# Editing a minibinder against a YdhG-like domain

A tryptophan in a loop is the most distinctive residue of the site studied on this target, a YdhG-like domain-containing protein from Pseudoalteromonas. All structures and effects on binding described here were computed rather than measured.

Target sequence: MTSISEQVIGTYPYAAQEKIKSLRSLVEQVATEQGFGEVKEEVKWGELSFTVKTGSPFRVAWKAKSPESYNLYFHCQTKLVDTFKVLFGKELQFEGNRAIVLKLEEHIPTKILYRCISIAMNYKNLKHLPLLGQ

Starting minibinder, 79 residues: SGEEALREFQEELYDPVVMGIEVIQDAIKDNQEDPRLVRKLKRLLRMLKRMARRYKEKGVLIDYEVLQAISREYVQLVQ

Predicted starting complex, target first:
Amino acid sequence: MTSISEQVIGTYPYAAQEKIKSLRSLVEQVATEQGFGEVKEEVKWGELSFTVKTGSPFRVAWKAKSPESYNLYFHCQTKLVDTFKVLFGKELQFEGNRAIVLKLEEHIPTKILYRCISIAMNYKNLKHLPLLGQ
Amino acid sequence: SGEEALREFQEELYDPVVMGIEVIQDAIKDNQEDPRLVRKLKRLLRMLKRMARRYKEKGVLIDYEVLQAISREYVQLVQ
Repeated sequence: MTSISEQVIGTYPYAAQEKIKSLRSLVEQVATEQGFGEVKEEVKWGELSFTVKTGSPFRVAWKAKSPESYNLYFHCQTKLVDTFKVLFGKELQFEGNRAIVLKLEEHIPTKILYRCISIAMNYKNLKHLPLLGQ
Repeated sequence: SGEEALREFQEELYDPVVMGIEVIQDAIKDNQEDPRLVRKLKRLLRMLKRMARRYKEKGVLIDYEVLQAISREYVQLVQ
């Protein structure tokens, strides 16, 4: 909805634009269905960022150095990616403790990402629990 | 209270500081072939690391205008 967000997405290859638009729709769907309220969509550090009041912000970007992939980034200080590795380590690819790596040639793993996004959007309520309450 | 609101605002500013550190570290790695760009990115990285350390260790408030200036310079450098 923001012109700055559309400008950033527009600099990406078409395949990445379509994947990121699908992720935006999934983010809105999670917030609506789980009752997390308004999703604040911004551009931070040149990347599309999503925030809800109860969660930890997360970002999505395509990088020219890895043209076959787009990544969903989470704060490395949180337990988010570490928890995702325990829950979905056989289904998802990761970069360090800060990113889920998604391939442009593959279908979006919608059910798994729905859960990851939901956990991130509820992070402030979950951060004190083992495995974020999962 | 006004004191509580300031603390919450500062924690909200801390998130993009940490994000910026991570993003700039990746940009340095990705641009090793351009030493002038790397030098400029390292300067920005040092500013963010100092900002994060001073906030967490000494309670020095994050200056929003400085953070925004670093962010704008980063975007201009990598476009």

In the starting model, that tryptophan, W45, lay against binder residues V23 of helix 1, L48 of helix 2, and L67, I70, S71 and Y74 of helix 3. Helix 1 also met the target's H75–Q77 loop and its basic residues K44, R59, K65 and R98. Each variant was made from, and compared with, the best design so far, termed the parent sequence, and only improvements were carried forward.

## G20A/L67K/Y74T

The G20A/L67K/Y74T change was predicted to hurt binding severely. Binder L67 and Y74 had rested against target W45, with G20 at its fringe, and the variant could not be placed reliably. Adding charge and removing an aromatic ring may have spoiled the tryptophan's nonpolar surroundings.

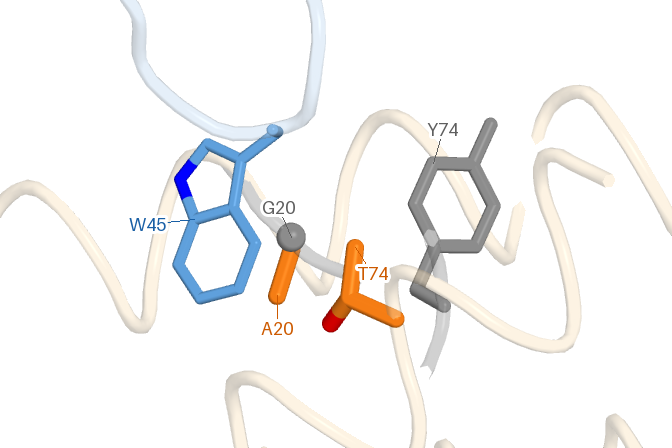
Y74T and G20A near target W45, with old side chains in gray, new ones in orange and target residues in blue. Dashes in these pictures mark polar contacts in a single prediction; the discussion ignores those that don't recur across predictions.

## P16F/L48Y/V75L

Edited by P16F/L48Y/V75L, the binder was expected to bind much less strongly. Target W45 had hydrogen-bonded to the backbone of binder P16, contacted L48 and grazed V75. No dependable complex emerged, so crowding by the larger replacements remained a conjecture.

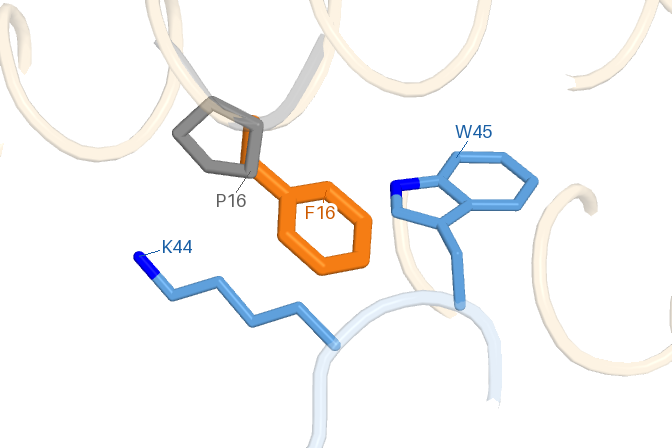
P16F beside target K44 and W45.

## D26E/S71Y

Once D26E/S71Y was made, the modelled grip was far looser than that of the parent sequence. Binder E26 kept the salt bridge to target R98 and added bridges to K63 and K65, although it approached the like-charged E47. Binder Y71 still met target W45, but L67 and I70 lost it, suggesting that disturbed packing outweighed the new charge pairs.

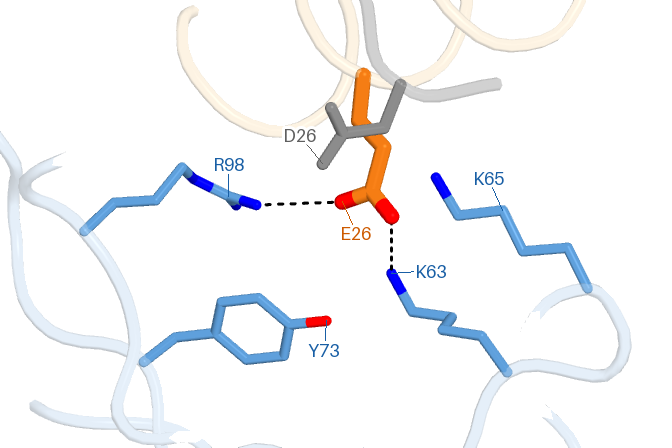
D26E among target K63, K65, Y73 and R98.

## M19Y/D30Y/Y74L

Under M19Y/D30Y/Y74L, predicted binding was far worse. Binder M19 had lain among target K44, P57, R59 and H75, while D30 met K65 and Y74 met W45. With all these regions altered and no trustworthy pose, the loss could not be traced to one edit.

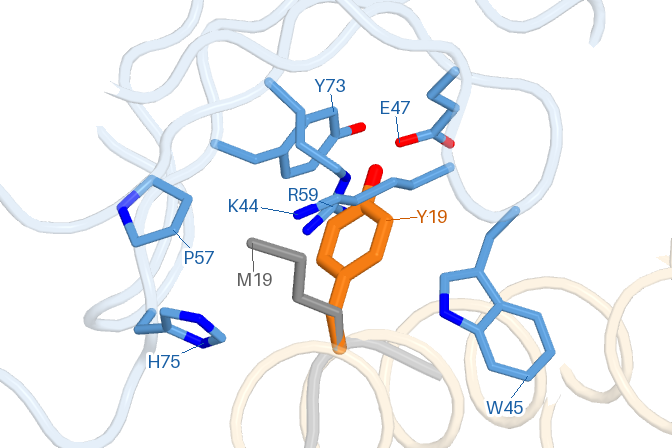
M19Y laid onto the earlier design's pose, near target K44, P57, R59 and H75.

## Y14L/M47K/R53K

The Y14L/M47K/R53K change was computed to be roughly neutral. Leucine could not keep the hydrogen bond from binder Y14 to target Q77, which therefore seemed dispensable here. Neither helix 2 position engaged the target consistently, before or after.

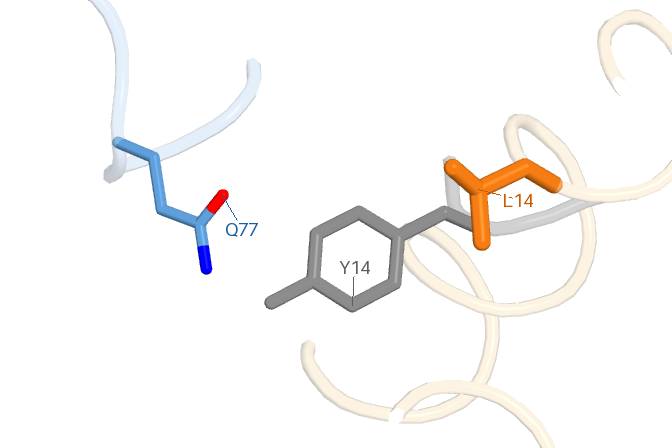
Y14L near target Q77.

## G20L/V23M/D26E

With G20L/V23M/D26E, the binder was predicted to bind much more weakly. Binder G20 and V23 had bordered target W45, and D26 had paired with target R98. Larger side chains may have left the tryptophan too little room, but there was no credible pose to confirm this.

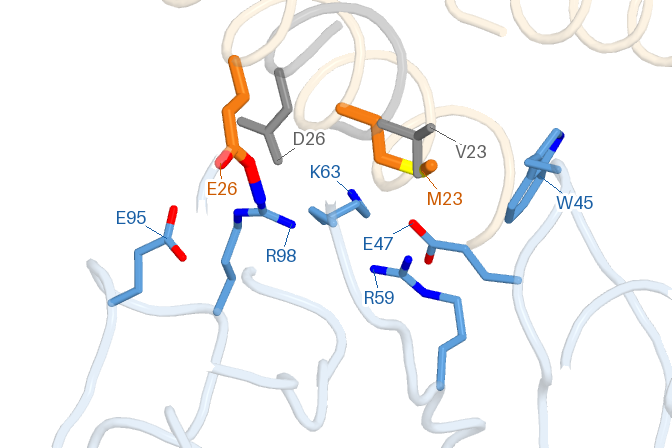
D26E and V23M with target W45, K63, E95 and R98.

## D15I/E22D

After D15I/E22D, the modelled grip was about as tight as that of the parent sequence. Binder I15 kept contact with target H75 and added P57, whereas the shorter D22 gave up a hydrogen bond to the backbone of target C76 and only brushed R98. The effects may have been small or may have cancelled.

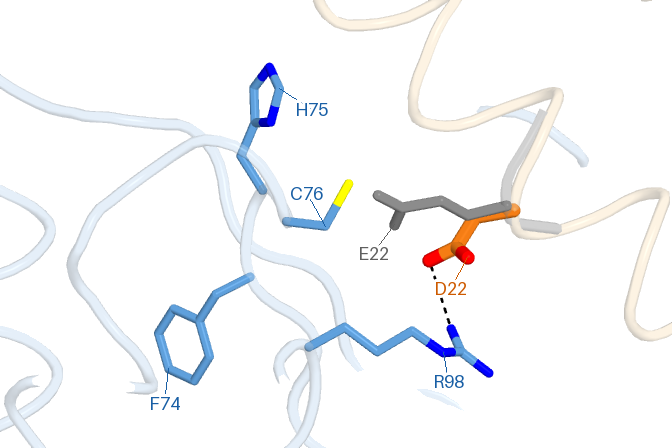
E22D near target F74, H75, C76 and R98.

## P16E/M19E

Under P16E/M19E, predicted binding was better. Binder E16 preserved the backbone hydrogen bond to target W45 and now also leaned on it. Binder E19 formed a salt bridge with target R59 and a hydrogen bond with H75, and binder E33 paired with target K65. The added acids plausibly suited this basic surface, although neither was tested alone. This variant became the parent sequence.

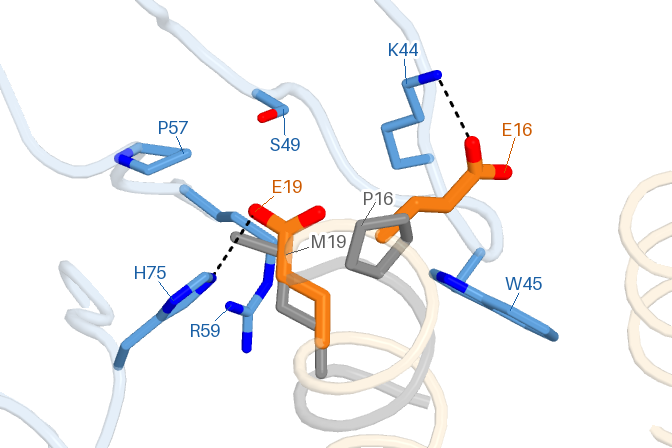
M19E and P16E with target K44, W45, R59 and H75.

## E19M/E22D/I24F

The E19M/E22D/I24F change was predicted to help binding. The restored binder M19 traded its polar bonds for packing against target P57 and R59. Shortening binder E22 removed salt bridges to target R59 and R98 and a hydrogen bond to C76, leaving simple contact with R98. Binder F24 settled against target W45, which isoleucine had scarcely reached. Aromatic packing may have outweighed the polar losses, though no variant isolated it. This became the parent sequence, with E16 retained.

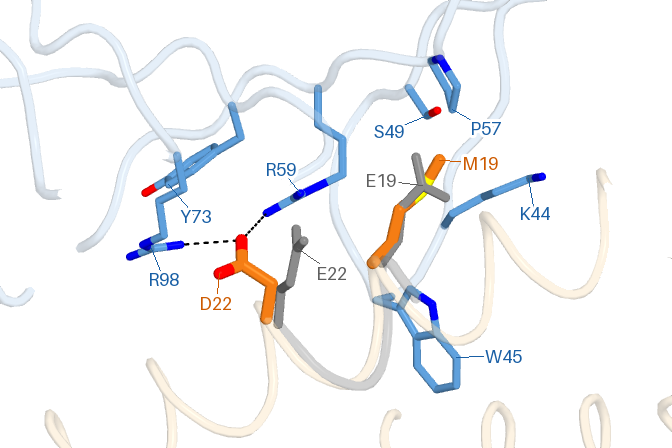
E19M and E22D with target P57, R59, Y73 and R98.

## V18Q/D22Y

Edited by V18Q/D22Y, the binder was expected to bind far less strongly. Binder Q18 kept valine's contacts with target H75 and Q77, and Y22 gained hydrogen bonds to the backbone of target F74 and C76. Binder Y14 no longer lay against Q77, but the contacts hardly explained so large a loss.

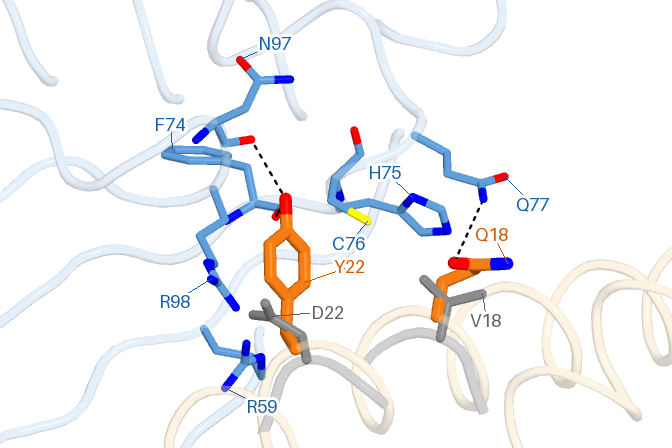
D22Y and V18Q with target F74, H75, C76, Q77 and R98.

## Y14F/D30K

Once Y14F/D30K was made, the computed grip was about unchanged. Binder F14 stayed against target Q77 without the hydrogen bond. Binder K30 held target K65 through its backbone, as aspartate had, which may explain why reversing the charge was tolerated.

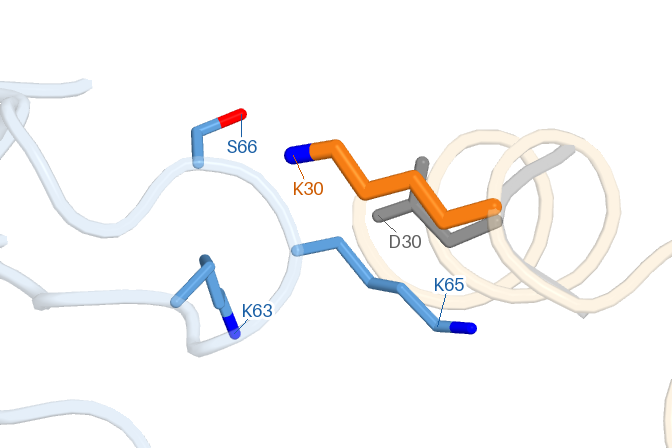
D30K beside target K63, K65 and S66.

## E12S/E16L/D22L

Under E12S/E16L/D22L, modelled binding was much worse. Binder E12 had only skimmed target K40, but L16 forfeited a salt bridge to target K44, and L22 moved from target R98 to H75 and C76. Binder Y14 and D15 also lost hydrogen bonds. Stripping acids from a helix facing basic residues was a plausible cause.

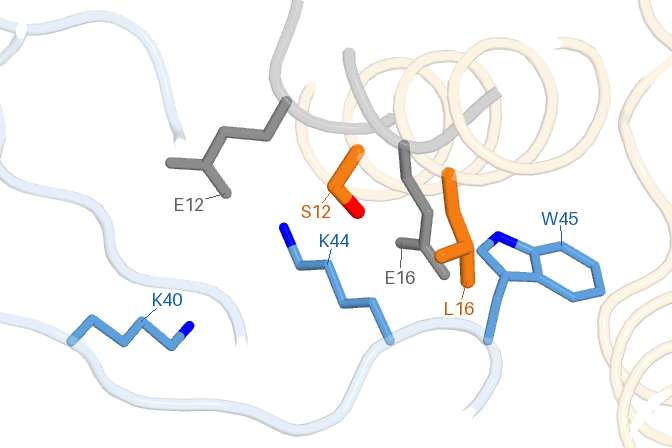
E16L and E12S with target K40, K44 and W45.

## D22Y/Y74V

The D22Y/Y74V change was predicted to hurt binding greatly. Binder Y22 touched target C76 as well as R98, while binder V18 lost target Q77. Binder V74 still reached target W45, though valine offers less surface than an aromatic ring. Either edit could have been responsible.

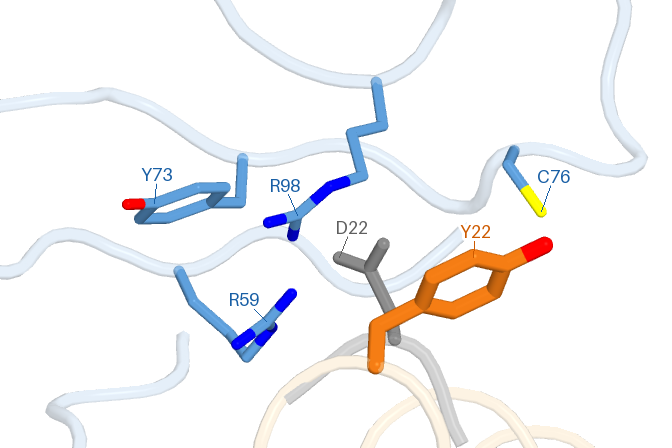
D22Y among target R59, Y73, C76 and R98.

## D15E/D22M/Y74M

With D15E/D22M/Y74M, the binder was expected to bind much less strongly. Binder E15 now hydrogen-bonded to target H75 through backbone, and M22 spread from target R98 onto H75 and C76. Binder M74 nearly lost target W45, so poorer cover of the tryptophan may have contributed.

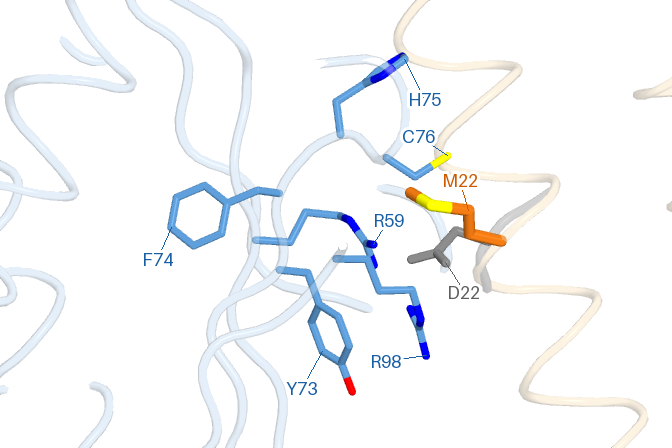
D22M with target H75, C76 and R98.

## E16D/D22M/V66D

After E16D/D22M/V66D, the modelled grip was looser than that of the parent sequence. Binder D16 kept the salt bridge to target K44 and the backbone bond to W45, but no longer packed against the tryptophan. Binder M22 met target C76 and R98, and position 66 stayed outside the interface. Shorter reach at 16 or lost charge at 22 could have accounted for the decline.

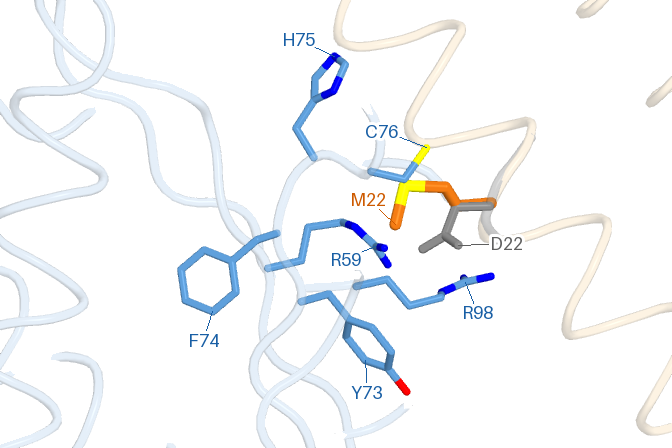
D22M near target R59, Y73, C76 and R98.

## Y14H/M19L/D26N

Under Y14H/M19L/D26N, predicted binding was far worse. Binder N26 replaced salt bridges to target K63 and R98 with a hydrogen bond to R98, and L19 exchanged target P57 for K44 and W45. Binder H14 and V18 lost target Q77, and D15 lost H75. Both weaker charge pairing and release of that loop may have mattered.

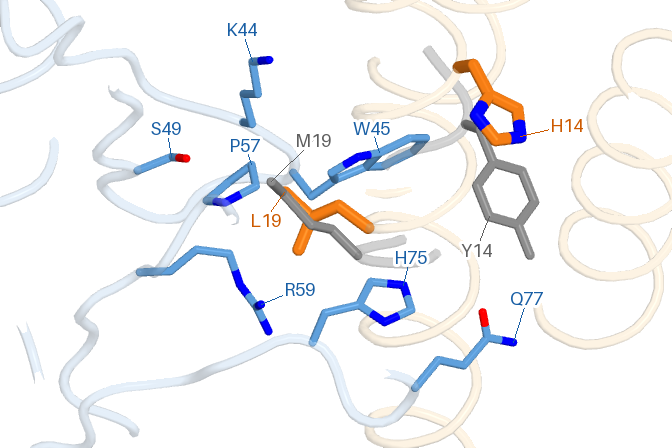
M19L and Y14H with target W45, P57, R59 and Q77.

## E12I/D30P

The E12I/D30P change was computed to hurt binding. Binder I12 lost a marginal contact with target K40, while P30 stayed against target K65 without the backbone hydrogen bond. Since lysine had preserved that bond and been tolerated, proline may have distorted this end of helix 1.

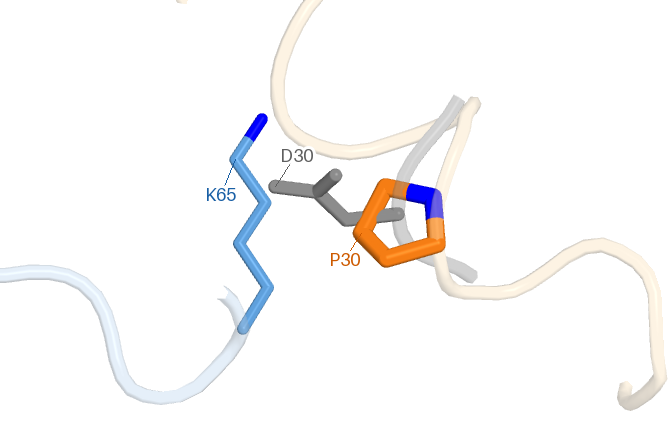
D30P beside target K65.

## D15H/V18Y/L48F

Edited by D15H/V18Y/L48F, the binder was predicted to bind far more weakly. Binder H15 lacked aspartate's hydrogen bond to target H75, and Y18 added contact with target C76. Binder F48 still met target W45, but L67 and I70 lost it, suggesting that extra bulk displaced part of helix 3.

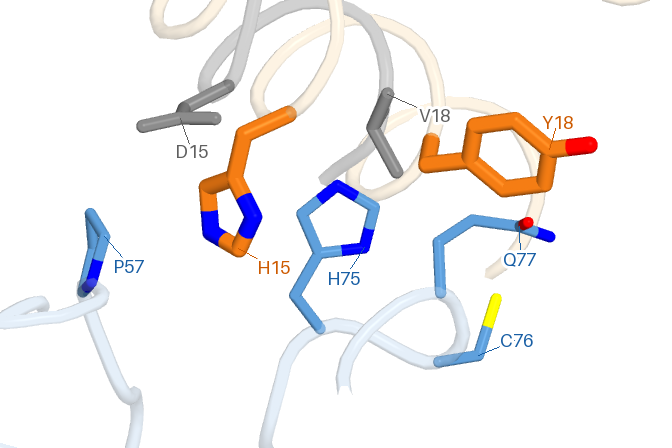
V18Y and D15H with target P57, H75, C76 and Q77.

## F24W/S71W

Once F24W/S71W was made, the expected grip was much looser. Both new binder tryptophans touched target W45, and W71 also reached target G46, but binder Y74 lost its contact with W45. As with S71Y, a large ring at position 71 seemed to crowd out its neighbours.

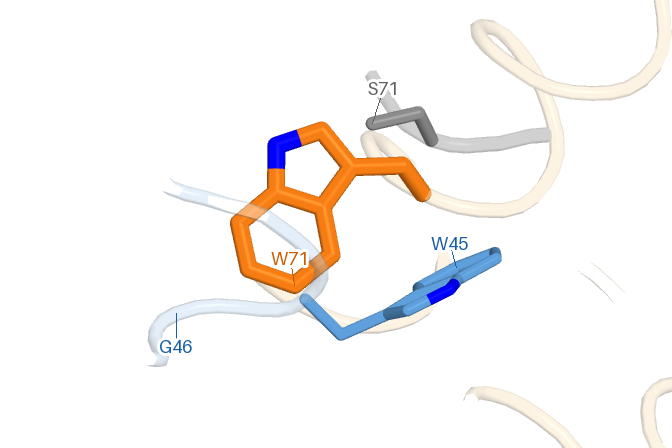
S71W beside target W45 and G46.

## The resulting design and its interface

The best design came from the E19M/E22D/I24F variant. It differed from the start by P16E/E22D/I24F and was predicted to bind far better, with a confidently modelled interface.

Final sequence: SGEEALREFQEELYDEVVMGIDVFQDAIKDNQEDPRLVRKLKRLLRMLKRMARRYKEKGVLIDYEVLQAISREYVQLVQ

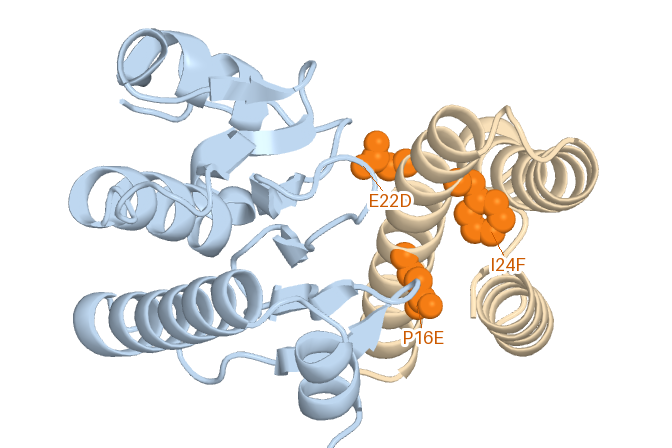
The final complex, with the target in pale blue, the binder in pale orange and the side chains of P16E/E22D/I24F as orange spheres.

The predictions favored, above all, a snug and largely nonpolar pocket for target W45, formed by binder V23, F24, L48, L67, I70, S71 and Y74. The preferred arrangement had aromatic rings at 24 and 74 and small residues at 20 and 71.

Along helix 1, they favored acids facing the target's bases: E16 at K44, D22 against R98, and D26 between K63 and R98. Binder M19 covered target P57 and R59, D15 and V18 held the target's H75–Q77 loop, and K29 paired with target E95. Binder positions 14 and 30 were more permissive, accepting leucine or phenylalanine at the former and lysine at the latter.

Because edits always came in groups, these preferences remained inferences. With that caveat, the predictions argued against bulky rings at binder positions 48 and 71, replacing Y74, large uncharged residues at 22, lengthening or neutralizing D26, and proline at 30. New contacts elsewhere did not rescue predicted binding when the packing around target W45 came apart.